Swapping residues in a nanobody against a DeoR-like repressor sensor domain

The target is the C-terminal sensor domain of a DeoR-like transcriptional repressor from Enterobacteriaceae: MKRSIAQAAVELVKPGHRIILDSGTTTFEIARMLRQHTDVIAMTNGMNVANALLEAEGVELLMTGGHLRRQSQSFYGDRAEQSLQNYHFDLLFLGVDAIDLDRGEYA

The starting nanobody, numbered sequentially along the chain: QVQLVESGGGLVQAGGSLRLSCAASGITYSIWFMAWYRQDPGKQRALVARIFDDGNIRYDDSVKGRFTISRDNAKNTVHLQMNSLKPEDTAVYYCNAVTLGGLRQYWGQGTQVTVSS

Predicted complex (target, then binder):
């Protein structure tokens, strides 16, 4: 059986990481797989993702503020933007993509 | 209604250059980053270059030194200067933008780049 996208993505998460999870279905599956992880800080704008992390005792859960978009059950707006600014994050999980936020390279 | 419109693709001889442009309209919140992806037939889209709102950049190793990404934050435009083109660079190139205030992802329709030997 082929390894799932979520399974591959969760293997990127290491102790000491600060990560961002959006509100998508793949990202929800990643959140469910983080229950065994320790020393992780996870920020999300998704109610579904936050609920999946409630029992992940090794993950410090942060939520963006903002306005709720009920259709996607996710927060948006200026306060959501502010929640993400001026913090260091290592990884962004966005839809099916895992994005390394260590940008590294020059212009 | 958010729209990303690519331009600048086409046919070019190996060793030549192209400049891709993408203009984003209808976006209410800050664009955190913009990127160019490529798609080969039968494959998933792959990152070519990404540029964040603070100017930090990530390139795929295969294009470093040949391609340059740039953006104009005031106009919500991103450009990809493609120099020293190779036949292997032939693909459909897609513009991508992600907003900070909702982590919303937007895609353009794609522009064909064809590099002949």
């Amino acid at each position: 059986m082929k390894r799932s996208i979520a399974q591959a993505a969760v293997e990127l998460v290491k102790p000491g990481h600060r990560i961002i999870l959006d509100s998508g279905t793949t990202t929800f599956e990643i959140a469910r797989m983080l229950r065994q992880h320790t020393d992780v800080i996870a920020m999300t704008n998704g109610m579904n993702v936050a609920n999946a992390l409630l029992e992940a005792e090794g993950v410090e859960l942060l939520m963006t503020g903002g306005h709720l978009r009920r259709q996607s059950q996710s927060f948006y707006g200026d306060r959501a933007e502010q929640s993400l600014q001026n913090y260091h994050f290592d990884l962004l999980f966005l839809g099916v993509d895992a994005i390394d936020l260590d940008r590294g390279e020059y212009a | 209604q958010v729209q990303l419109v690519e331009s600048g693709g086409g046919l070019v001889q190996a060793g030549g250059s192209l400049r891709l442009s993408c203009a984003a309209s209808g976006i209410t919140y800050s664009i955190w980053f913009m990127a160019w992806y490529r798609q080969d037939p039968g494959k998933q889209r792959a990152l070519v270059a990404r540029i964040f709102d603070d100017g930090n950049i990530r390139y795929d190793d295969s294009v470093k030194g040949r391609f340059t990404i740039s953006r104009d934050n005031a106009k919500n435009t991103v450009h990809l200067q493609m120099n020293s083109l190779k036949p292997e660079d032939t693909a459909v190139y897609y513009c991508n933008a992600v907003t900070l205030g909702g982590l919303r992802q937007y895609w353009g329709q794609g522009t064909q780049v064809t590099v002949s030997s």

Every structure here, and every gain, loss or tie, is a computed estimate rather than a measurement.

Trial 1. With F52→Y in CDR2 and L100→I in CDR3, the binder should bind far less avidly than the baseline, the starting design. Y52 adds a hydrogen bond to the backbone of target L101, and I100 still packs on target E81, L84 and Q85. However, binder G101 loses its backbone hydrogen bond to target G77. The branched isoleucine may shift CDR3, though either swap could be responsible.

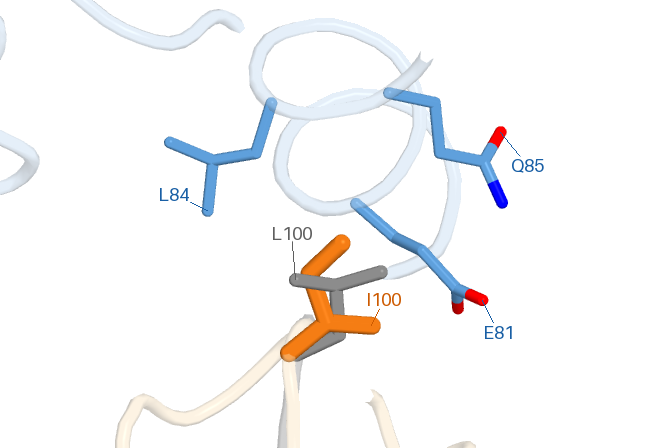
L100→I beside target E81, L84 and Q85, with the old side chain gray, the new one orange and target residues blue. Only one of the repeated predictions is pictured each time, with dashes for its possible hydrogen bonds; only those that persist from model to model count as bonds in the text.

Trial 2. The L100→D, G101→K variant is predicted to bind worse. Leucine's packing on the target's E81/L84 helix and glycine's bond to target G77 both disappear. The binder adopts another pose, in which the new CDR3 residues only graze target Y87. Aspartate is plausibly a poor match for a site combining a greasy leucine with an acidic glutamate.

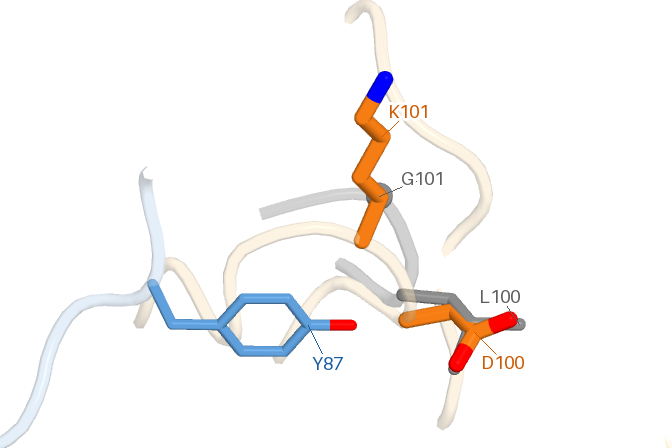
L100→D and G101→K near target Y87, with the old binder laid onto the new pose.

Trial 3. Given Y29→T in CDR1 and I57→K in CDR2, the binder is expected to associate about as readily as the baseline, which stays. Y29 gives up packing on target Y76 and G77, I57 gives up target A107, and neither replacement finds a lasting partner. The binder's G101 bond to target G77 also goes, so losing it is not always costly.

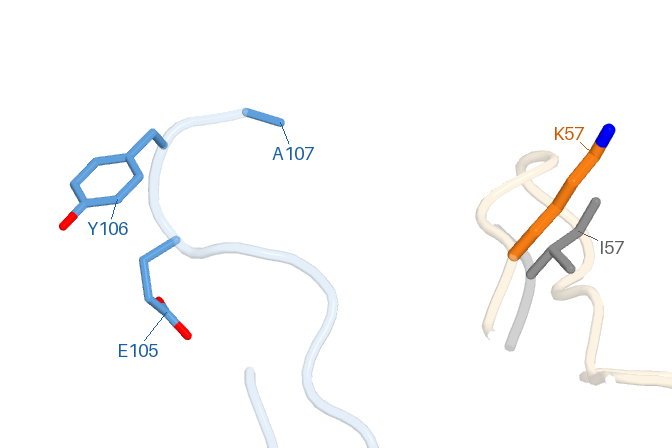
I57→K near target E105, Y106 and A107.

Trial 4. Together, F33→I in CDR1 and F52→N probably impair binding severely. In the baseline, F33 rests on target L92 and I99, and F52 on target L101 and R103. The variant cannot be placed reliably, so its contacts are unknown. Removing both rings may leave too little to cover this mostly hydrophobic surface.

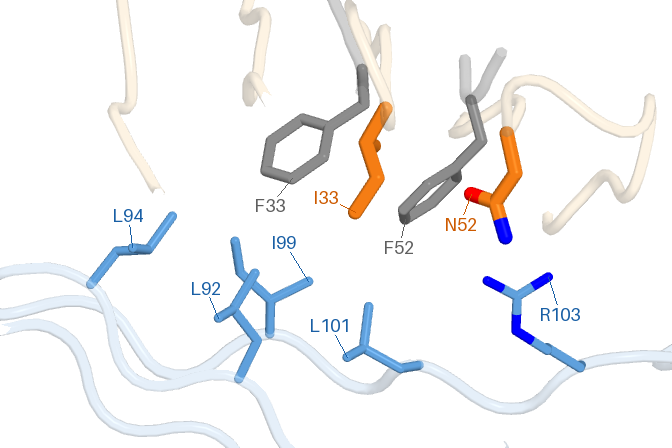
F33→I and F52→N with target L92, L94, I99, L101 and R103.

Trial 5. The computed effect of D54→G in CDR2 with G101→D is strongly detrimental. No trustworthy binding arrangement emerges. The swaps remove D54's salt bridge to target R103 and put an acid where glycine bonds to target G77, near target E81. Lost attraction and new repulsion could both contribute.

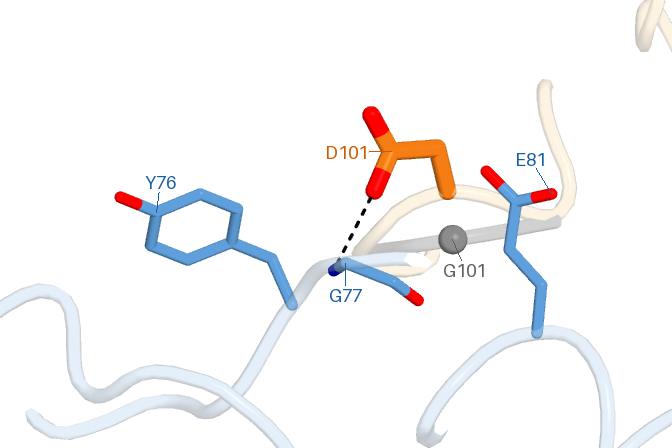
G101→D with target Y76, G77 and E81.

Trial 6. The binder with N56→W in CDR2 and R104→Y in CDR3 should bind more avidly than the baseline. N56 packs only on target R103, whereas the broad tryptophan ring also covers target G104, E105 and Y106. Binder R104 sits near the equally positive target R69, and tyrosine replaces that likely repulsion with a hydrogen bond. Either could explain the gain, and both enter the baseline.

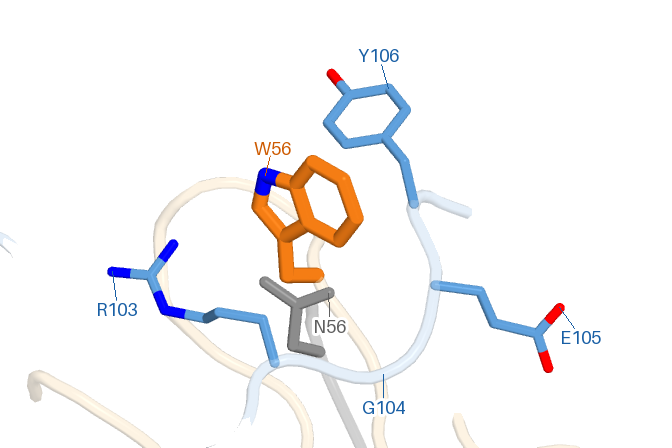
N56→W with target R103, G104, E105 and Y106.

Trial 7. The F52→M, G102→T variant is predicted to bind better. In CDR3, G102 only brushes target N45, F75 and Y76, while T102 makes a backbone hydrogen bond to N45, perhaps because threonine steadies the loop. M52 drops the ring's packing on target L101 and R103 and holds no stable contact, so that ring looks dispensable here. Both swaps carry forward.

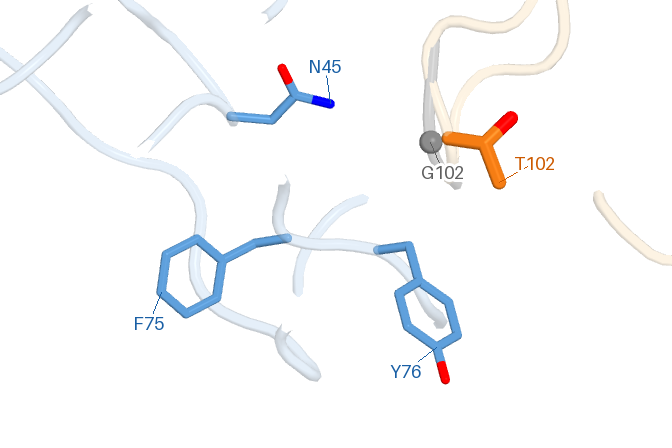
G102→T with target N45, F75 and Y76.

Trial 8. With S30→N in CDR1 and L100→Q, the binder is expected to associate much less readily than the baseline. N30 keeps serine's hydrogen bond to target E81. Q100 still packs on target E81 and L84 but not Q85, and binder W32 moves from target L92 to L84. The site may favor leucine's shape and nonpolar tip, although the contacts change little for so large a drop.

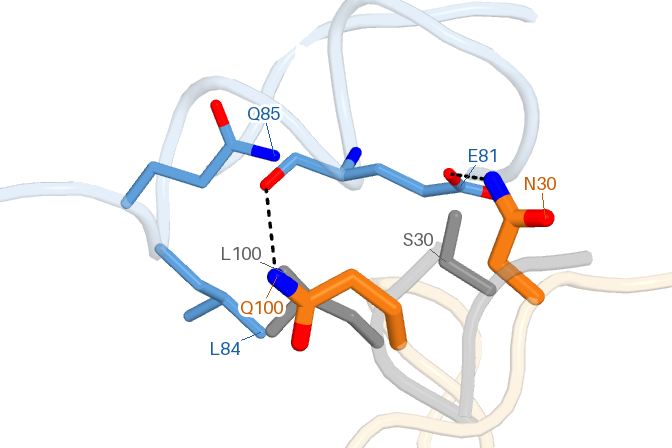
L100→Q and S30→N with target E81, L84 and Q85.

Trial 9. Pairing G101→W with Y104→W probably impairs binding badly. W101 keeps the backbone bond to target G77 and adds packing on G77 and D78, but binder Y29 loses touch with G77, suggesting crowding. W104 packs on target R69 without the hydrogen bond that tyrosine makes.

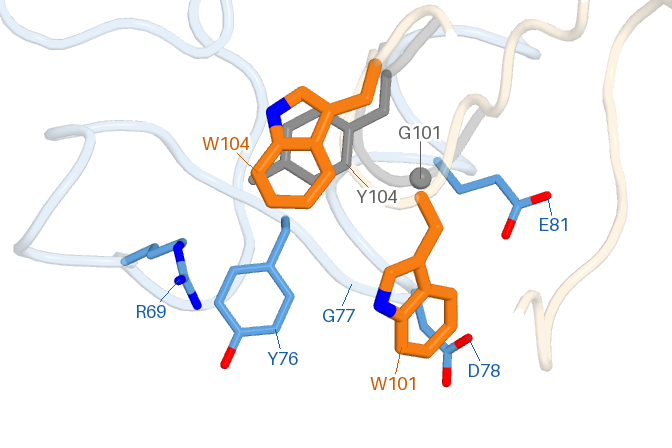
G101→W and Y104→W with target R69, Y76, G77, D78 and E81.

Trial 10. The modelled effect of R50→G and R58→L, both in CDR2, is favorable. The arginines hydrogen-bond to the target backbone around D100, and R58 also forms a salt bridge with that aspartate. G50 holds no contact, while L58 packs on target L101, R103 and G104. Binder W32 picks up target F89, and framework Y37 meets target D97. Shedding long, charged side chains may let the surfaces settle together better. This becomes the baseline.

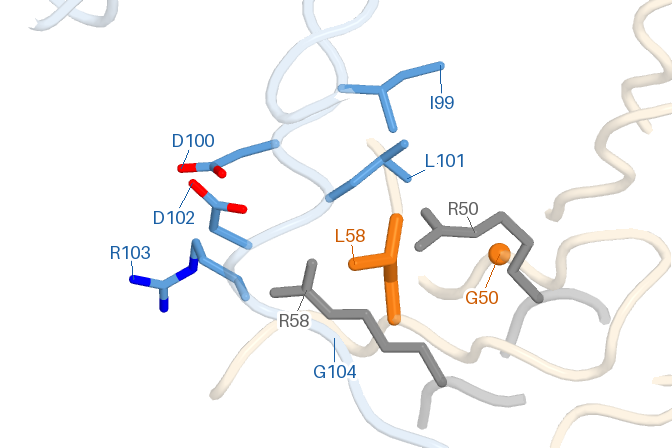
R58→L and R50→G with target I99 through G104.

Trial 11. The binder with F33→R and, in CDR3, Q105→V should bind far less avidly than the baseline. R33 still packs on target I99, but brings a charge to a nonpolar neighbor. V105 keeps glutamine's packing on target L94, yet its side chain cannot reproduce the hydrogen bonds to that residue's backbone and to target D97.

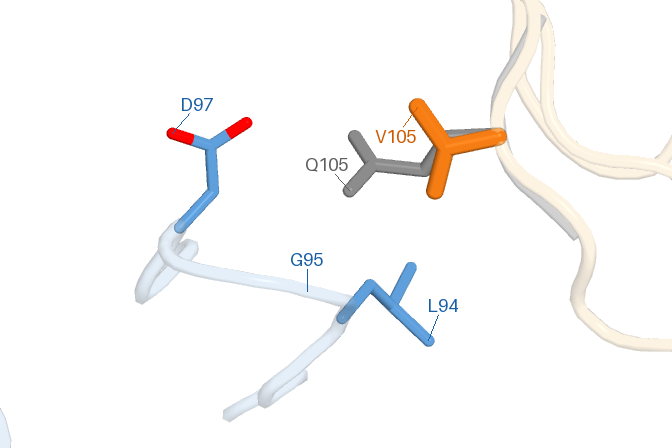
Q105→V with target L94, G95 and D97.

Trial 12. The G101→L, Y104→G variant is predicted to bind much worse. Glycine at 104 gives up both the hydrogen bond and the packing with target R69. L101 retains the backbone bond to target G77 and packs there, while binder Y29 loses that contact, as in trial 9. Crowding may again contribute.

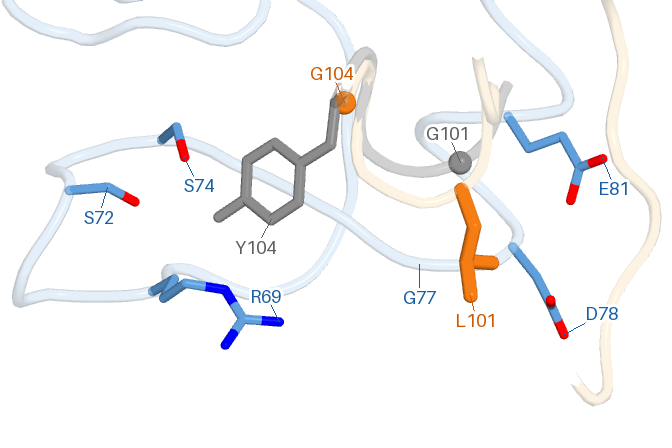
G101→L and Y104→G with target R69, S72, S74, G77, D78 and E81.

Trial 13. With G101→E and L103→V, the binder is expected to associate far less readily, and its position on the target becomes uncertain. In the baseline, L103 in CDR3 nestles among target I20, D22, N45 and L84, which valine may be too short to reach. Glutamate replaces the glycine bonded to target G77, bringing an acid near target D78 and E81.

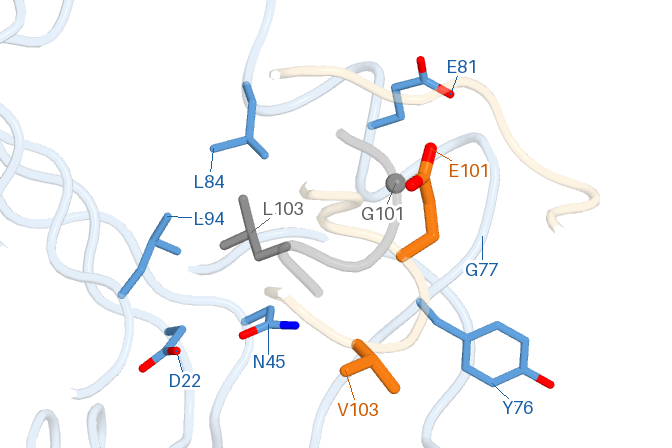
G101→E and L103→V with target D22, N45, Y76, G77, E81, L84 and L94.

Trial 14. Combining S30→G with G55→R in CDR2 probably impairs binding. G30 keeps the backbone bond to target E81 but loses the hydroxyl's bond. Where G55 hardly touches the target, R55 packs on Y106 and pairs backbones with A107. Binder D54 loses its hydrogen bond and packing with that tyrosine, so arginine may simply displace a useful neighbor.

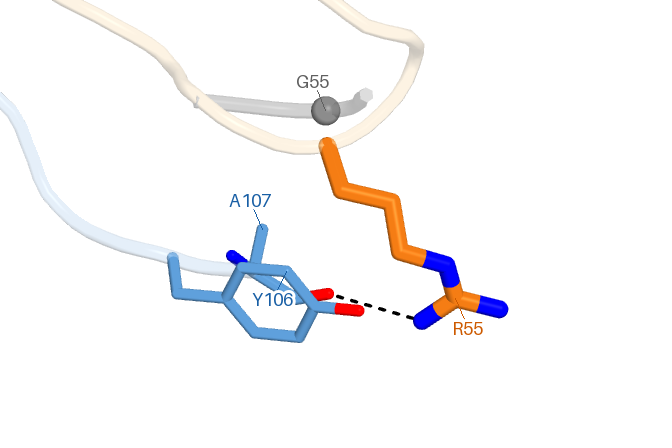
G55→R with target Y106 and A107.

Trial 15. The computed effect of L58→T with T102→N is strongly detrimental. T58 hydrogen-bonds to the backbone of target R103 but gives up leucine's packing on L101, R103 and G104. N102 keeps the backbone bond to target N45 but no longer packs on Y76. Both swaps sacrifice nonpolar contact, a likely reason for the drop.

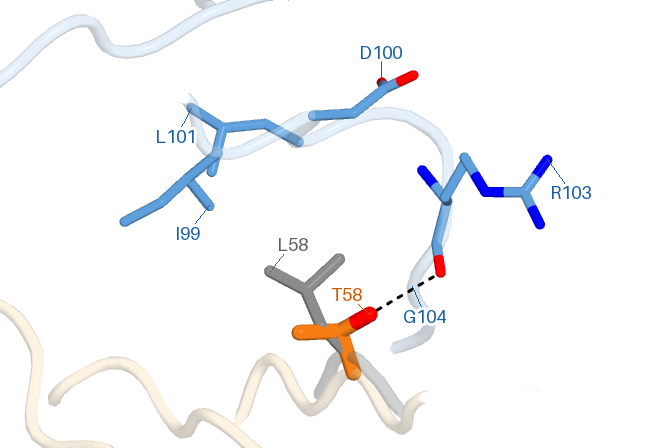
L58→T with target I99, D100, L101, R103 and G104.

Trial 16. The binder with I57→L and L58→E should bind far less avidly than the baseline. L57 keeps the backbone pairing with target E105 and adds packing on A107. E58 gains a salt bridge to target R103, but neither it nor binder M52 now packs on target L101. The charge pair apparently fails to repay that lost hydrophobic cover.

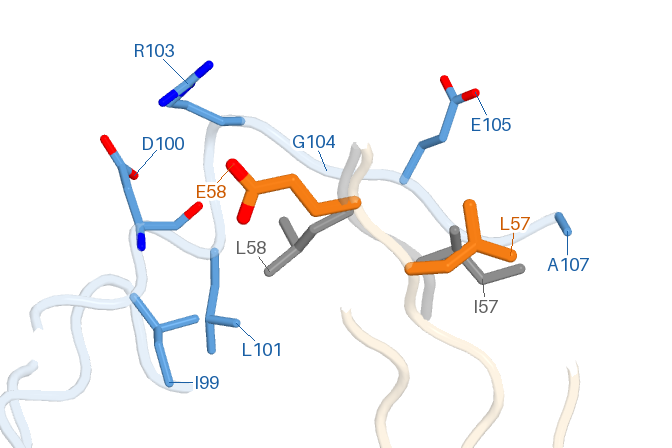
L58→E and I57→L with target I99, D100, L101, R103, G104, E105 and A107.

The best design comes from trial 10 and carries R50→G, F52→M, N56→W, R58→L, G102→T and R104→Y. It is predicted to bind far better than the start, with a confidently modelled interface.

Its sequence is: QVQLVESGGGLVQAGGSLRLSCAASGITYSIWFMAWYRQDPGKQRALVAGIMDDGWILYDDSVKGRFTISRDNAKNTVHLQMNSLKPEDTAVYYCNAVTLGTLYQYWGQGTQVTVSS

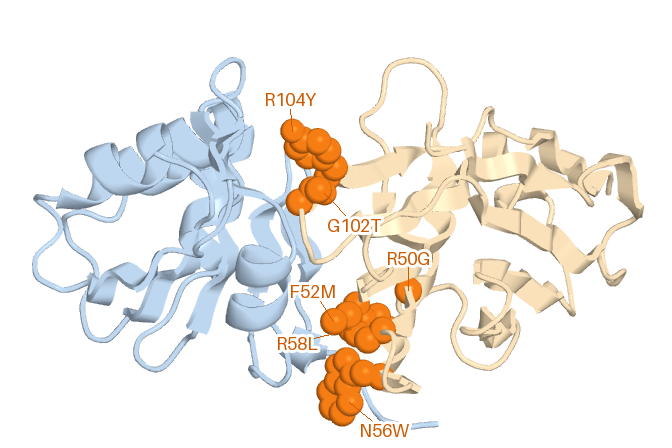
The whole final complex, with the target pale blue, the binder pale orange and side chains that differ from the start as orange spheres.

So what does this target want? Since every swap comes in a pair, individual preferences are inferences. In CDR2, the predictions favor hydrophobic cover for target L101 and the stretch after it, from binder M52, W56 and L58, with room left by G50. In CDR1, they favor aromatic W32 and F33 against target F89, L92 and I99, and S30's hydroxyl at target E81.

In CDR3, they favor leucines at 100 and 103 around target L84, glycine at 101 beside target G77, and threonine at 102 against target N45 and Y76. Binder Y104 and Q105 supply both packing and hydrogen bonds, to target R69 and to target L94 and D97, respectively.

The predictions argue against a positive charge facing target R69, acids near target E81, and polar replacements for the binder's interface leucines. Every variant with a side chain at binder position 101 fares worse, even when the backbone bond survives. An added hydrogen bond or salt bridge is no reason by itself to expect tighter binding, particularly when it costs hydrophobic packing.